The site on translation initiation factor IF-3 from Lactobacillales posed a mixed chemical problem: greasy and aromatic side chains lay among arginines, lysines and glutamines, so a nanobody had to cover nonpolar surface without stranding polar groups. All structures and outcomes here were computed rather than measured, and experiments might disagree.

Target sequence: MFSRKNNEGVKTIAKKDLFINNEIRVREVRLIGLDGEQLGIKPLAQAQAIADDANVDLVLIQPQATPPVARIMDYGKFKFEYQKKQKNNVRSKALLPLKKSV

Starting nanobody: DVQLVESGGGLVQPGGSLRLSCAASGRISDDFSMGWFRQAPGKEREFIGAIDLRFGLTYYALSEKGRFTISRDNSKNTLYLQMNSLRPEDTAVYYCAAHEKGFFDRPSEVEYWGQGTLVTVSS

The two are predicted to dock like this:
């Protein structure tokens, strides 16, 4: 009889998926259009409607900005290409300065 | 500890093209955005566009879409501004800009400025 072993191995660092569409919980965003044009600061519902009219996603690309920055784009395509690039470079993610030593 | 040096400015005729370069050195990480502003005499600094270094996504002031293109050299920390179909009203000092962890489209948001390069569009 074998006890169940823990399979916790140290995995490569996984990048959290970006928040899209109904996952976004901010009041307003700075909106960037399909072609990179600035569309200005929009209430969330208006930004989502613009993405819906274009049949693509609203993607929160800079959640820490003030206001948060969102972009209209095909997220599935973007995520596939970005994750492919990250897997090619996962080994070289060196320490960023750890800022929480308080 | 980030330094930005612009080059490539000069005199160009209307309808011409010019490519500006911005060499970046120091602590630049994937969390930065880099971009371009310009300032015509007697006017405020005006945002042109920027690129997010993590995702490589460009964004532009609405008024500049179509004539100006931002790109970078991945191996050299060099940012470019390709300017086409230049007009006399494009005459300005062009500034490279950088900001860690954020979108910027206003001068007050910029952490690091280059010294500027003059572009004169005149016949």
């Amino acid at each position: 009889m074998f006890s169940r072993k823990n399979n916790e191995g140290v995995k490569t660092i996984a990048k959290k998926d970006l928040f899209i569409n109904n996952e976004i919980r901010v009041r307003e965003v700075r909106l960037i259009g399909l072609d990179g044009e600035q569309l200005g600061i929009k209430p969330l519902a208006q930004a989502q409607a613009i993405a819906d009219d274009a049949n693509v996603d609203l993607v929160l690309i800079q959640p820490q900005a003030t206001p948060p920055v969102a972009r209209i784009m095909d997220y599935g395509k973007f995520k596939f290409e970005y994750q492919k690039k990250q897997k090619n470079n996962v080994r070289s993610k060196a320490l960023l300065p750890l800022k929480k030593s308080v | 500890d980030v330094q930005l040096v612009e080059s490539g400015g000069g005199l160009v005729q209307p309808g011409g093209s010019l490519r500006l370069s911005c060499a970046a050195s120091g602590r630049i990480s994937d969390d930065f955005s880099m971009g371009w502003f310009r300032q015509a005499p007697g006017k405020e600094r005006e945002f042109i566009g920027a690129i997010d270094l993590r995702f490589g996504l460009t964004y532009y002031a609405l008024s500049e879409k179509g004539r100006f293109t931002i790109s970078r050299d991945n191996s050299k920390n060099t940012l470019y501004l390709q300017m086409n179909s230049l007009r006399p009203e494009d005459t300005a000092v062009y500034y490279c800009a950088a900001h860690e962890k954020g979108f910027f489209d206003r001068p007050s948001e910029v952490e690091y400025w280059g010294q500027g390069t003059l572009v004169t569009v005149s016949s």

Numbering ran sequentially along each chain, with no antibody scheme. In the starting model, the binder's CDR2 laid Phe55 against target Leu18, Phe78 and Tyr82, and Leu57 against target Arg71 and Met73. From CDR3, Phe103 covered target Arg30, Ile32 and Val69, while Asp105 paired with that arginine. Each mutant was built on and compared with the reference, meaning the best design so far.

## Mutant 1: p.Arg54Tyr and p.Leu57Glu

Two CDR2 mutations were made, p.Arg54Tyr and p.Leu57Glu, and predicted binding declined steeply. Binder Arg54 had only grazed target Tyr82, whereas Leu57 had rested on target Arg71 and Met73. The mutant could not be placed reliably. Burying a carboxylate where leucine had been may have been costly even beside an arginine, but the tyrosine could also have contributed.

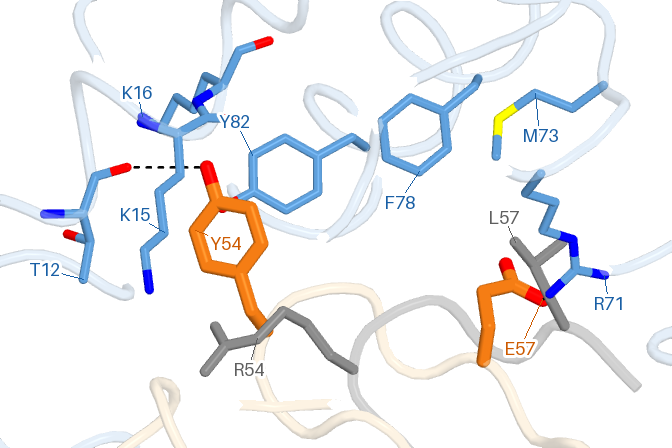
The p.Arg54Tyr and p.Leu57Glu sites, with old side chains gray, new ones orange and target residues, including Arg71, Met73 and Tyr82, blue. Each close-up shows one of several predicted models, with close polar atoms joined by dashes; the discussion ignores those that don't recur across predictions.

## Mutant 2: p.Asp52Gln and p.Phe55Leu

The predicted affinity with p.Asp52Gln and p.Phe55Leu roughly equalled that of the reference, which stayed in place. In CDR2, Gln52 made a new hydrogen bond to the backbone of target Ile61. Binder Leu55 touched target Ile61 and Phe78 but gave up Leu18 and Tyr82, and binder Phe103 lost its contacts with target Ile32 and Gln62. Gains and losses may have cancelled.

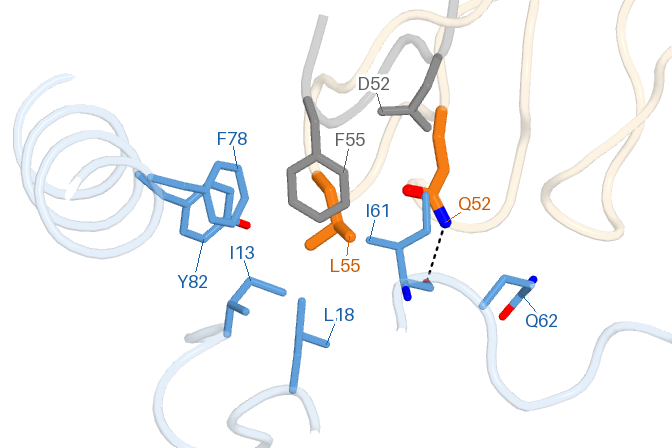
The p.Phe55Leu and p.Asp52Gln sites with target Leu18, Ile61, Gln62, Phe78 and Tyr82.

## Mutant 3: p.Asp52Ala

The p.Asp52Ala mutant was expected to bind less tightly than the reference. Binder Asp52 had no consistent target partner, and the alanine version had no dependable binding geometry, so contacts did not explain the loss. Perhaps a polar side chain here helped to shape CDR2.

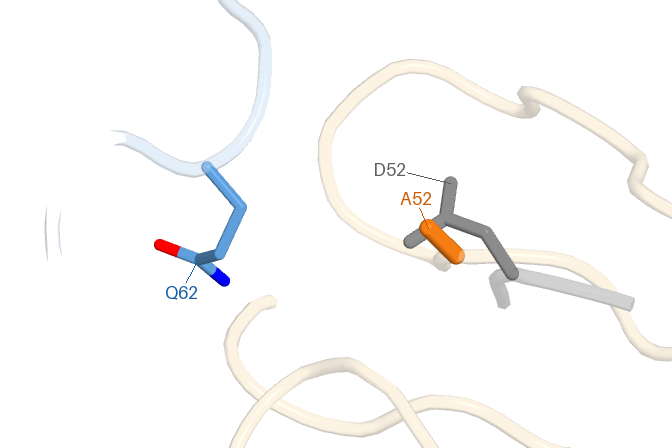
The p.Asp52Ala site with target Gln62.

## Mutant 4: p.Phe55Trp and p.Asp105Glu

Together, p.Phe55Trp and p.Asp105Glu left an about equally good predicted binder, and neither was kept. Binder Trp55 covered target Leu18, Phe78 and Tyr82 as phenylalanine had, and Glu105 preserved the salt bridge to target Arg30. The nanobody shifted, losing the backbone bond from its Tyr60 to target Gln38 but separating its Arg106 from the like-charged Arg30. Retaining a ring and an acid apparently sufficed.

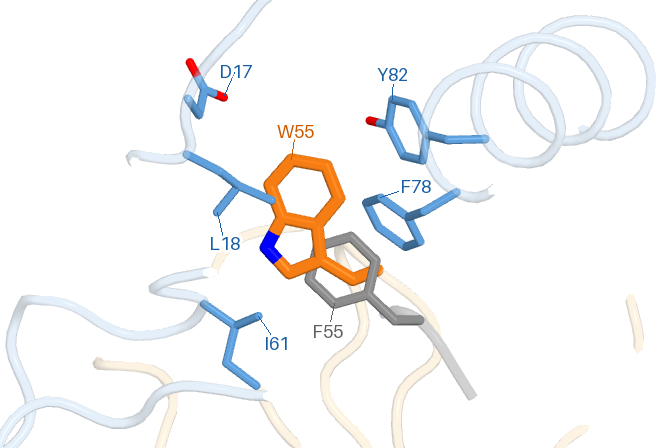
The p.Phe55Trp site with target Leu18, Ile61, Phe78 and Tyr82.

## Mutant 5: p.Phe103Asp

CDR3 received p.Phe103Asp, and the computed outcome was a decline in binding. The ring had lain across Arg30, Ile32 and Val69 on the target's strands, and no trustworthy complex emerged without it. An acid near an arginine can look attractive, but aspartate probably could not replace that broad nonpolar cover.

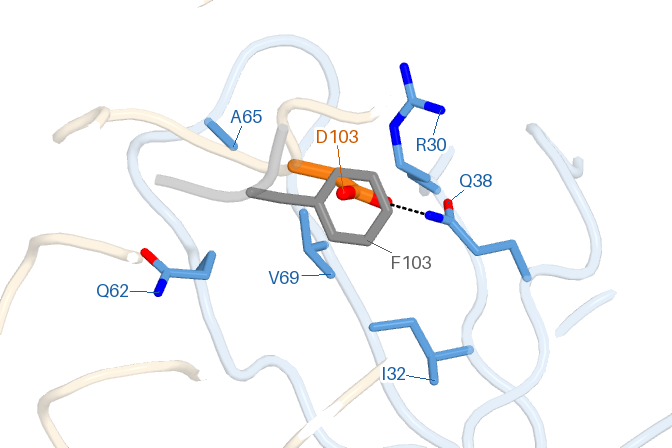
The p.Phe103Asp site with target Arg30, Ile32 and Val69.

## Mutant 6: p.Phe103Tyr and p.Glu109Asp

The modelled affinity conferred by p.Phe103Tyr and p.Glu109Asp exceeded that of the reference, and both CDR3 mutations were carried forward. Binder Tyr103 kept the ring's packing and added a hydrogen bond to target Gln38, which now also bonded to binder Asp105. Binder position 109 made no lasting contact in either form. The new hydroxyl offered a plausible explanation, although it was never tested alone.

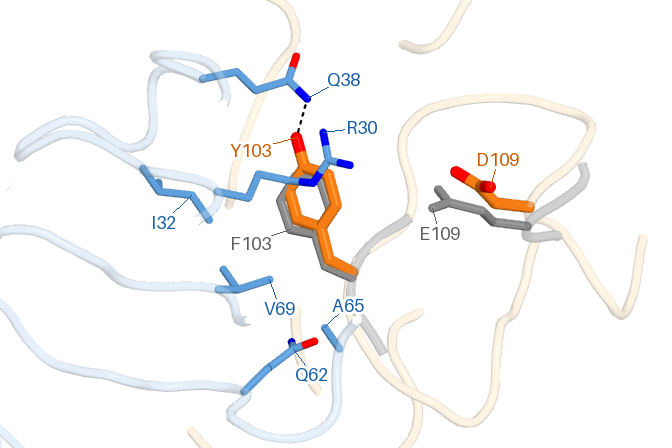
The p.Phe103Tyr and p.Glu109Asp sites with target Arg30, Ile32, Gln38 and Val69.

## Mutant 7: p.Gly102Ser and p.Tyr103Leu

With p.Gly102Ser and p.Tyr103Leu, the nanobody was predicted to bind far less tightly. In CDR3, Gly102 had brushed target Gln62, and Tyr103 had supplied both packing and the bond to target Gln38. The mutant's placement was uncertain. Leucine lacks the flat ring and hydroxyl, and serine restricts the backbone more than glycine, so either could have hurt.

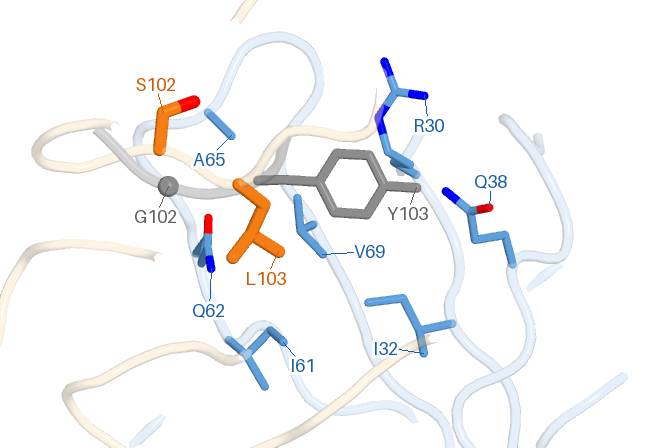
The p.Tyr103Leu and p.Gly102Ser mutant overlaid on the earlier pose, with target Arg30, Gln38, Gln62 and Val69.

## Mutant 8: p.Leu57Ile

On its own, p.Leu57Ile left a weaker predicted binder. In the reference, this CDR2 leucine touched target Arg71, Met73 and Phe78. Isoleucine kept those and added target Ile61, while the nanobody moved and its Tyr60 settled against target Gly36. The added contacts did not account for the decline; branching closer to the backbone may have fitted less comfortably.

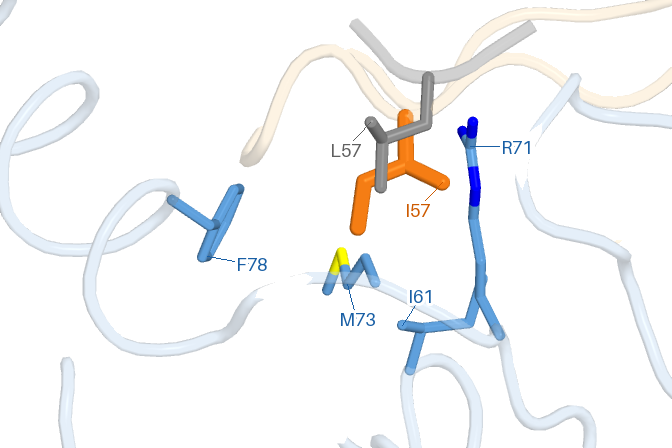
The p.Leu57Ile site with target Ile61, Arg71, Met73 and Phe78.

## Mutant 9: p.Phe55Asn and p.Lys101Ser

The mutations p.Phe55Asn and p.Lys101Ser were introduced, and computed binding fell sharply. Binder Phe55 had nestled among target Leu18, Phe78 and Tyr82, while Lys101 in CDR3 only skimmed target Gln62 and Gln64. No convincing complex resulted. A small amide seemed a poor match for that hydrophobic patch, though the two effects were not separated.

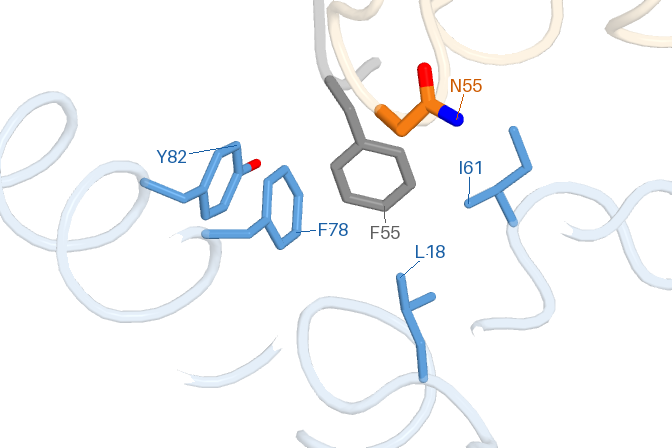
The p.Phe55Asn site overlaid on the earlier pose, with target Leu18, Ile61, Phe78 and Tyr82.

## Mutant 10: p.Leu57Tyr and p.Asp105Gln

Predicted affinity with p.Leu57Tyr and p.Asp105Gln trailed the reference by a wide margin, and the binding geometry was unresolved. Tyrosine may have been too bulky for the leucine's seat on target Arg71, Met73 and Phe78. Glutamine also removed the CDR3 charge that had paired with target Arg30.

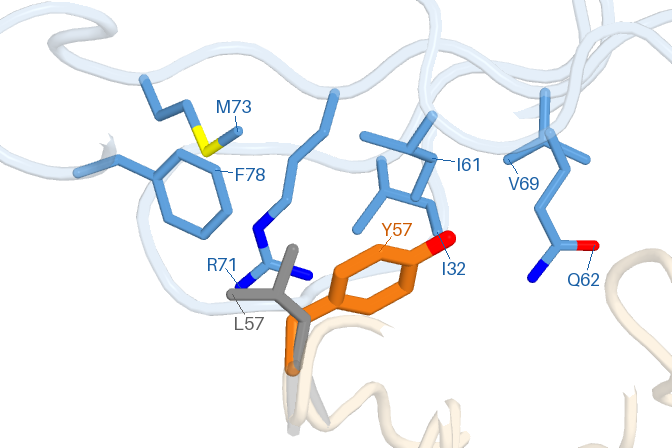
The p.Leu57Tyr site overlaid on the earlier pose, with target Arg71, Met73 and Phe78.

## Mutant 11: p.Ser33Ala

The p.Ser33Ala mutant was expected to bind more tightly and became the reference. This CDR1 serine had scarcely reached target Gln62, and alanine made no regular contact. The backbone hydrogen bond to Gln62 passed from binder Tyr103 to Gly102, and the tyrosine came off target Ile32. The benefit therefore looked indirect, perhaps a small resettling of CDR3.

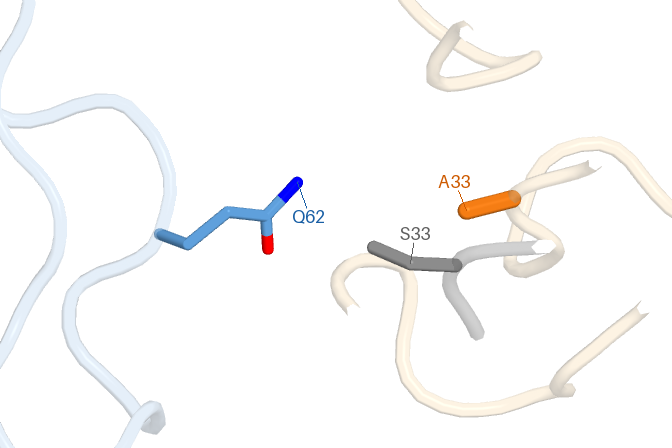
The p.Ser33Ala site with target Gln62.

## Mutant 12: p.Phe55Ile and p.Tyr103Leu

Combining p.Phe55Ile and p.Tyr103Leu left a much weaker predicted binder with no reliable docking arrangement. The CDR2 ring had covered target Leu18, Phe78 and Tyr82, and the CDR3 ring target Arg30 and Val69, with a hydrogen bond to Gln38. Both replacements were still greasy, suggesting that hydrophobicity alone could not stand in for both aromatics.

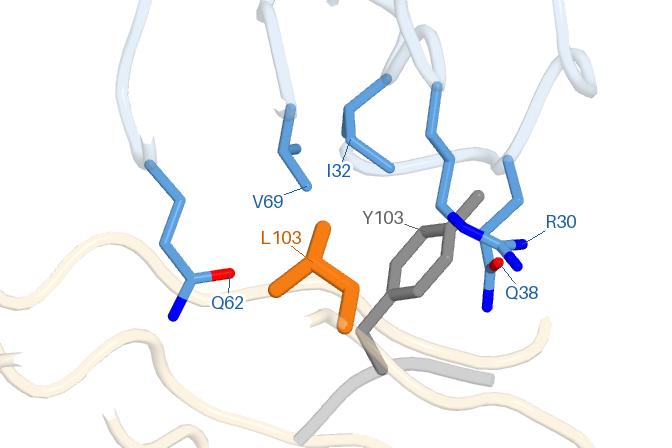
The p.Tyr103Leu site with target Arg30, Ile32, Gln38 and Val69.

## Mutant 13: p.Arg54Val and p.Gly102Ala

The binder received p.Arg54Val and p.Gly102Ala, and modelled binding dropped heavily. Its Val54 lost the arginine's faint touch on target Tyr82, its Ala102 kept the backbone bond to target Gln62, and its Leu57 slipped off target Met73. These modest differences hardly explained so large a drop. CDR3 may have needed glycine's flexibility, but that remained an inference.

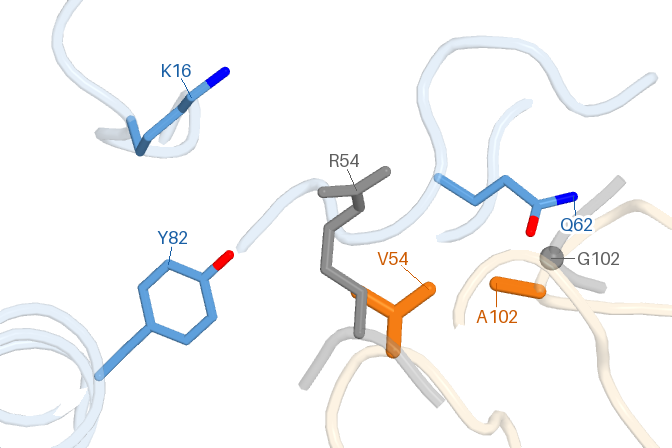
The p.Arg54Val and p.Gly102Ala sites with target Lys16, Gln62 and Tyr82.

## Mutant 14: p.Leu53Val

The computed affinity with p.Leu53Val about matched the reference, and the mutation was not retained. Neither side chain engaged the target persistently, which probably explained why this CDR2 position tolerated a shorter residue.

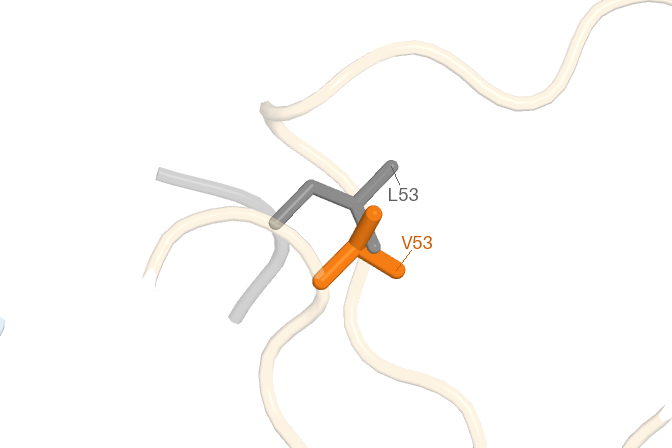
The p.Leu53Val site, with no target residue near enough to draw.

## Mutant 15: p.Arg54Trp and p.Asp105Gln

The mutant carrying p.Arg54Trp and p.Asp105Gln was expected to bind much less tightly. In a shifted complex, binder Trp54 leaned on target Lys15, and binder Gly102 lost its bond to target Gln62. Binder Gln105 still touched and hydrogen-bonded to target Arg30, but the salt bridge and the bond to target Gln38 were gone. A neutral hydrogen bond may have been a poor substitute for charge pairing.

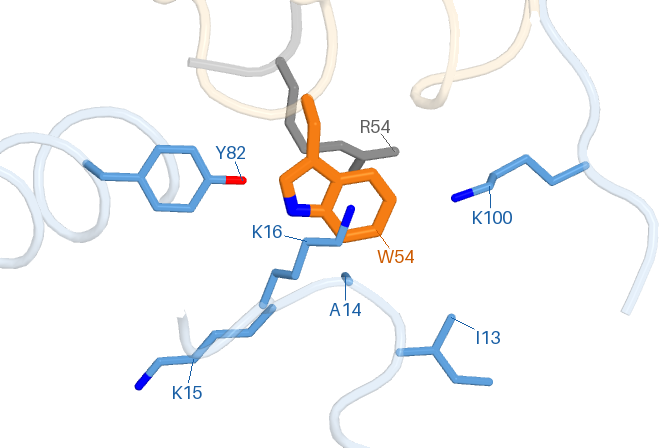
The p.Arg54Trp site with target Lys15, Lys16 and Tyr82.

## Mutant 16: p.Arg54Ser and p.Asp105Asn

The pair p.Arg54Ser and p.Asp105Asn left a far weaker binder in the model. Binder Ser54 remained marginal to target Tyr82, and Asn105 kept the bond to target Gln38 without the Arg30 salt bridge. Binder Phe47 and Gly102 lost target Gln38 and Gln62 respectively, and binder Arg72 came near the like-charged target Lys85. Since asparagine closely mimics aspartate's shape, lost charge was again a suspect, though not an isolated one.

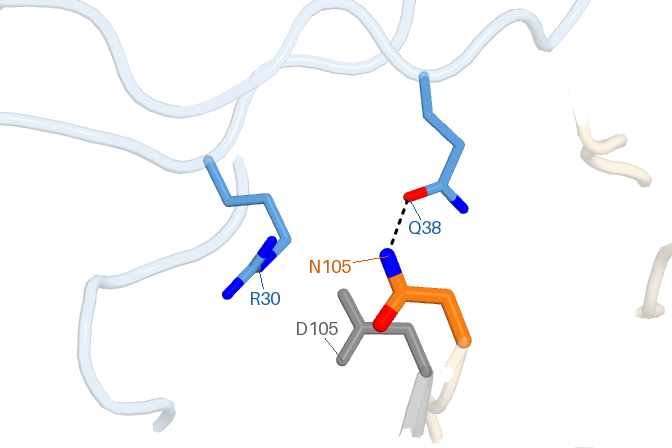
The p.Asp105Asn site with target Arg30 and Gln38.

## Mutant 17: p.Arg27Phe

CDR1 was changed by p.Arg27Phe, with essentially no change in predicted binding, so the reference stood. The nanobody's placement shifted, but neither residue held a target contact, consistent with a position outside the interface.

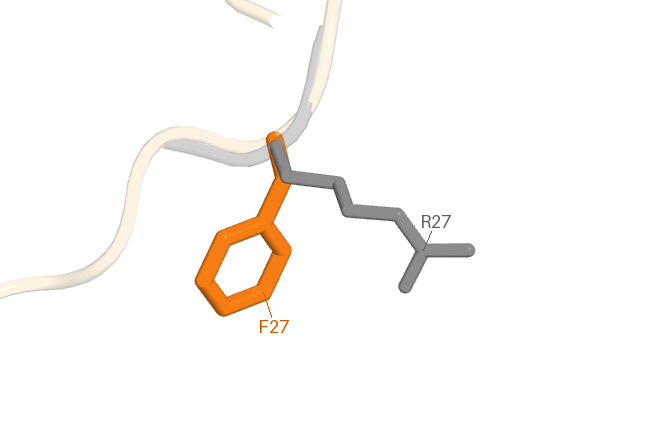
The p.Arg27Phe site with the old binder overlaid on the new pose and no target residue near enough to draw.

## Mutant 18: p.Arg54Asp and p.Glu111Asp

The predicted affinity conferred by p.Arg54Asp and p.Glu111Asp surpassed the reference, and both were kept. Where arginine had merely grazed target Tyr82, binder Asp54 packed against it, hydrogen-bonded to it and formed a salt bridge with target Lys16. The nanobody moved, and target Gln62 bonded to binder Asp52 instead of Gly102. Position 111 in CDR3 had no steady contact either way. An acid plausibly suited this lysine-rich edge in a way the neutral replacements could not, though every mutation at binder position 54 came with a partner.

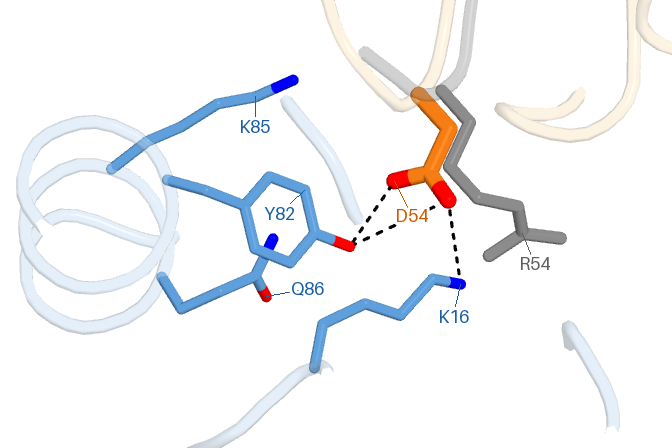
The p.Arg54Asp site with target Lys16, Tyr82, Lys85 and Gln86.

## What the predictions favored

Mutant 18 was the best design overall, carrying p.Ser33Ala, p.Arg54Asp, p.Phe103Tyr, p.Glu109Asp and p.Glu111Asp. Its predicted binding was far better than the start's, and its interface was modelled with confidence.

Final sequence: DVQLVESGGGLVQPGGSLRLSCAASGRISDDFAMGWFRQAPGKEREFIGAIDLDFGLTYYALSEKGRFTISRDNSKNTLYLQMNSLRPEDTAVYYCAAHEKGYFDRPSDVDYWGQGTLVTVSS

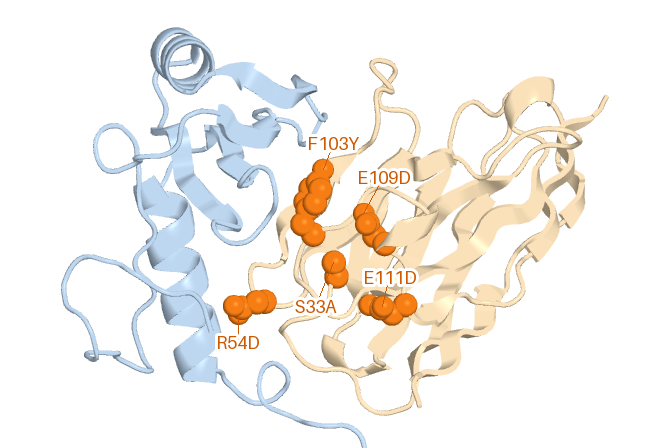
The whole final complex, with the target pale blue, the binder pale orange and side chains that differ from the start as orange spheres.

The predictions favored two aromatic anchors, each with an acid nearby. In CDR2, Phe55 lay against target Lys16, Leu18, Ile61, Phe78 and Tyr82, with binder Asp54 pairing with the lysine. In CDR3, Tyr103 covered target Arg30 and Val69 and bonded to Gln38, with binder Asp105 pairing with the arginine. Tryptophan or leucine at binder position 55 and glutamate at 105 were tolerated in the combinations tried.

Between the anchors, leucine was the preferred fit at binder position 57, against target Arg71, Met73 and Phe78. Binder Thr58 and Tyr60 added backbone hydrogen bonds, the first to target Arg71 and the second to Gly36 and Gln38, while binder Tyr59 covered target Ile32; these positions were never varied. The models also preferred alanine over serine at binder position 33, and aspartate over alanine at 52.

In the binder, the predictions argued against aspartate at 103 and even the conservative isoleucine at 57. With less certainty, because the mutations came in pairs, they disfavored neutralizing 105, replacing Gly102, or placing leucine at 103, asparagine or isoleucine at 55, or glutamate or tyrosine at 57.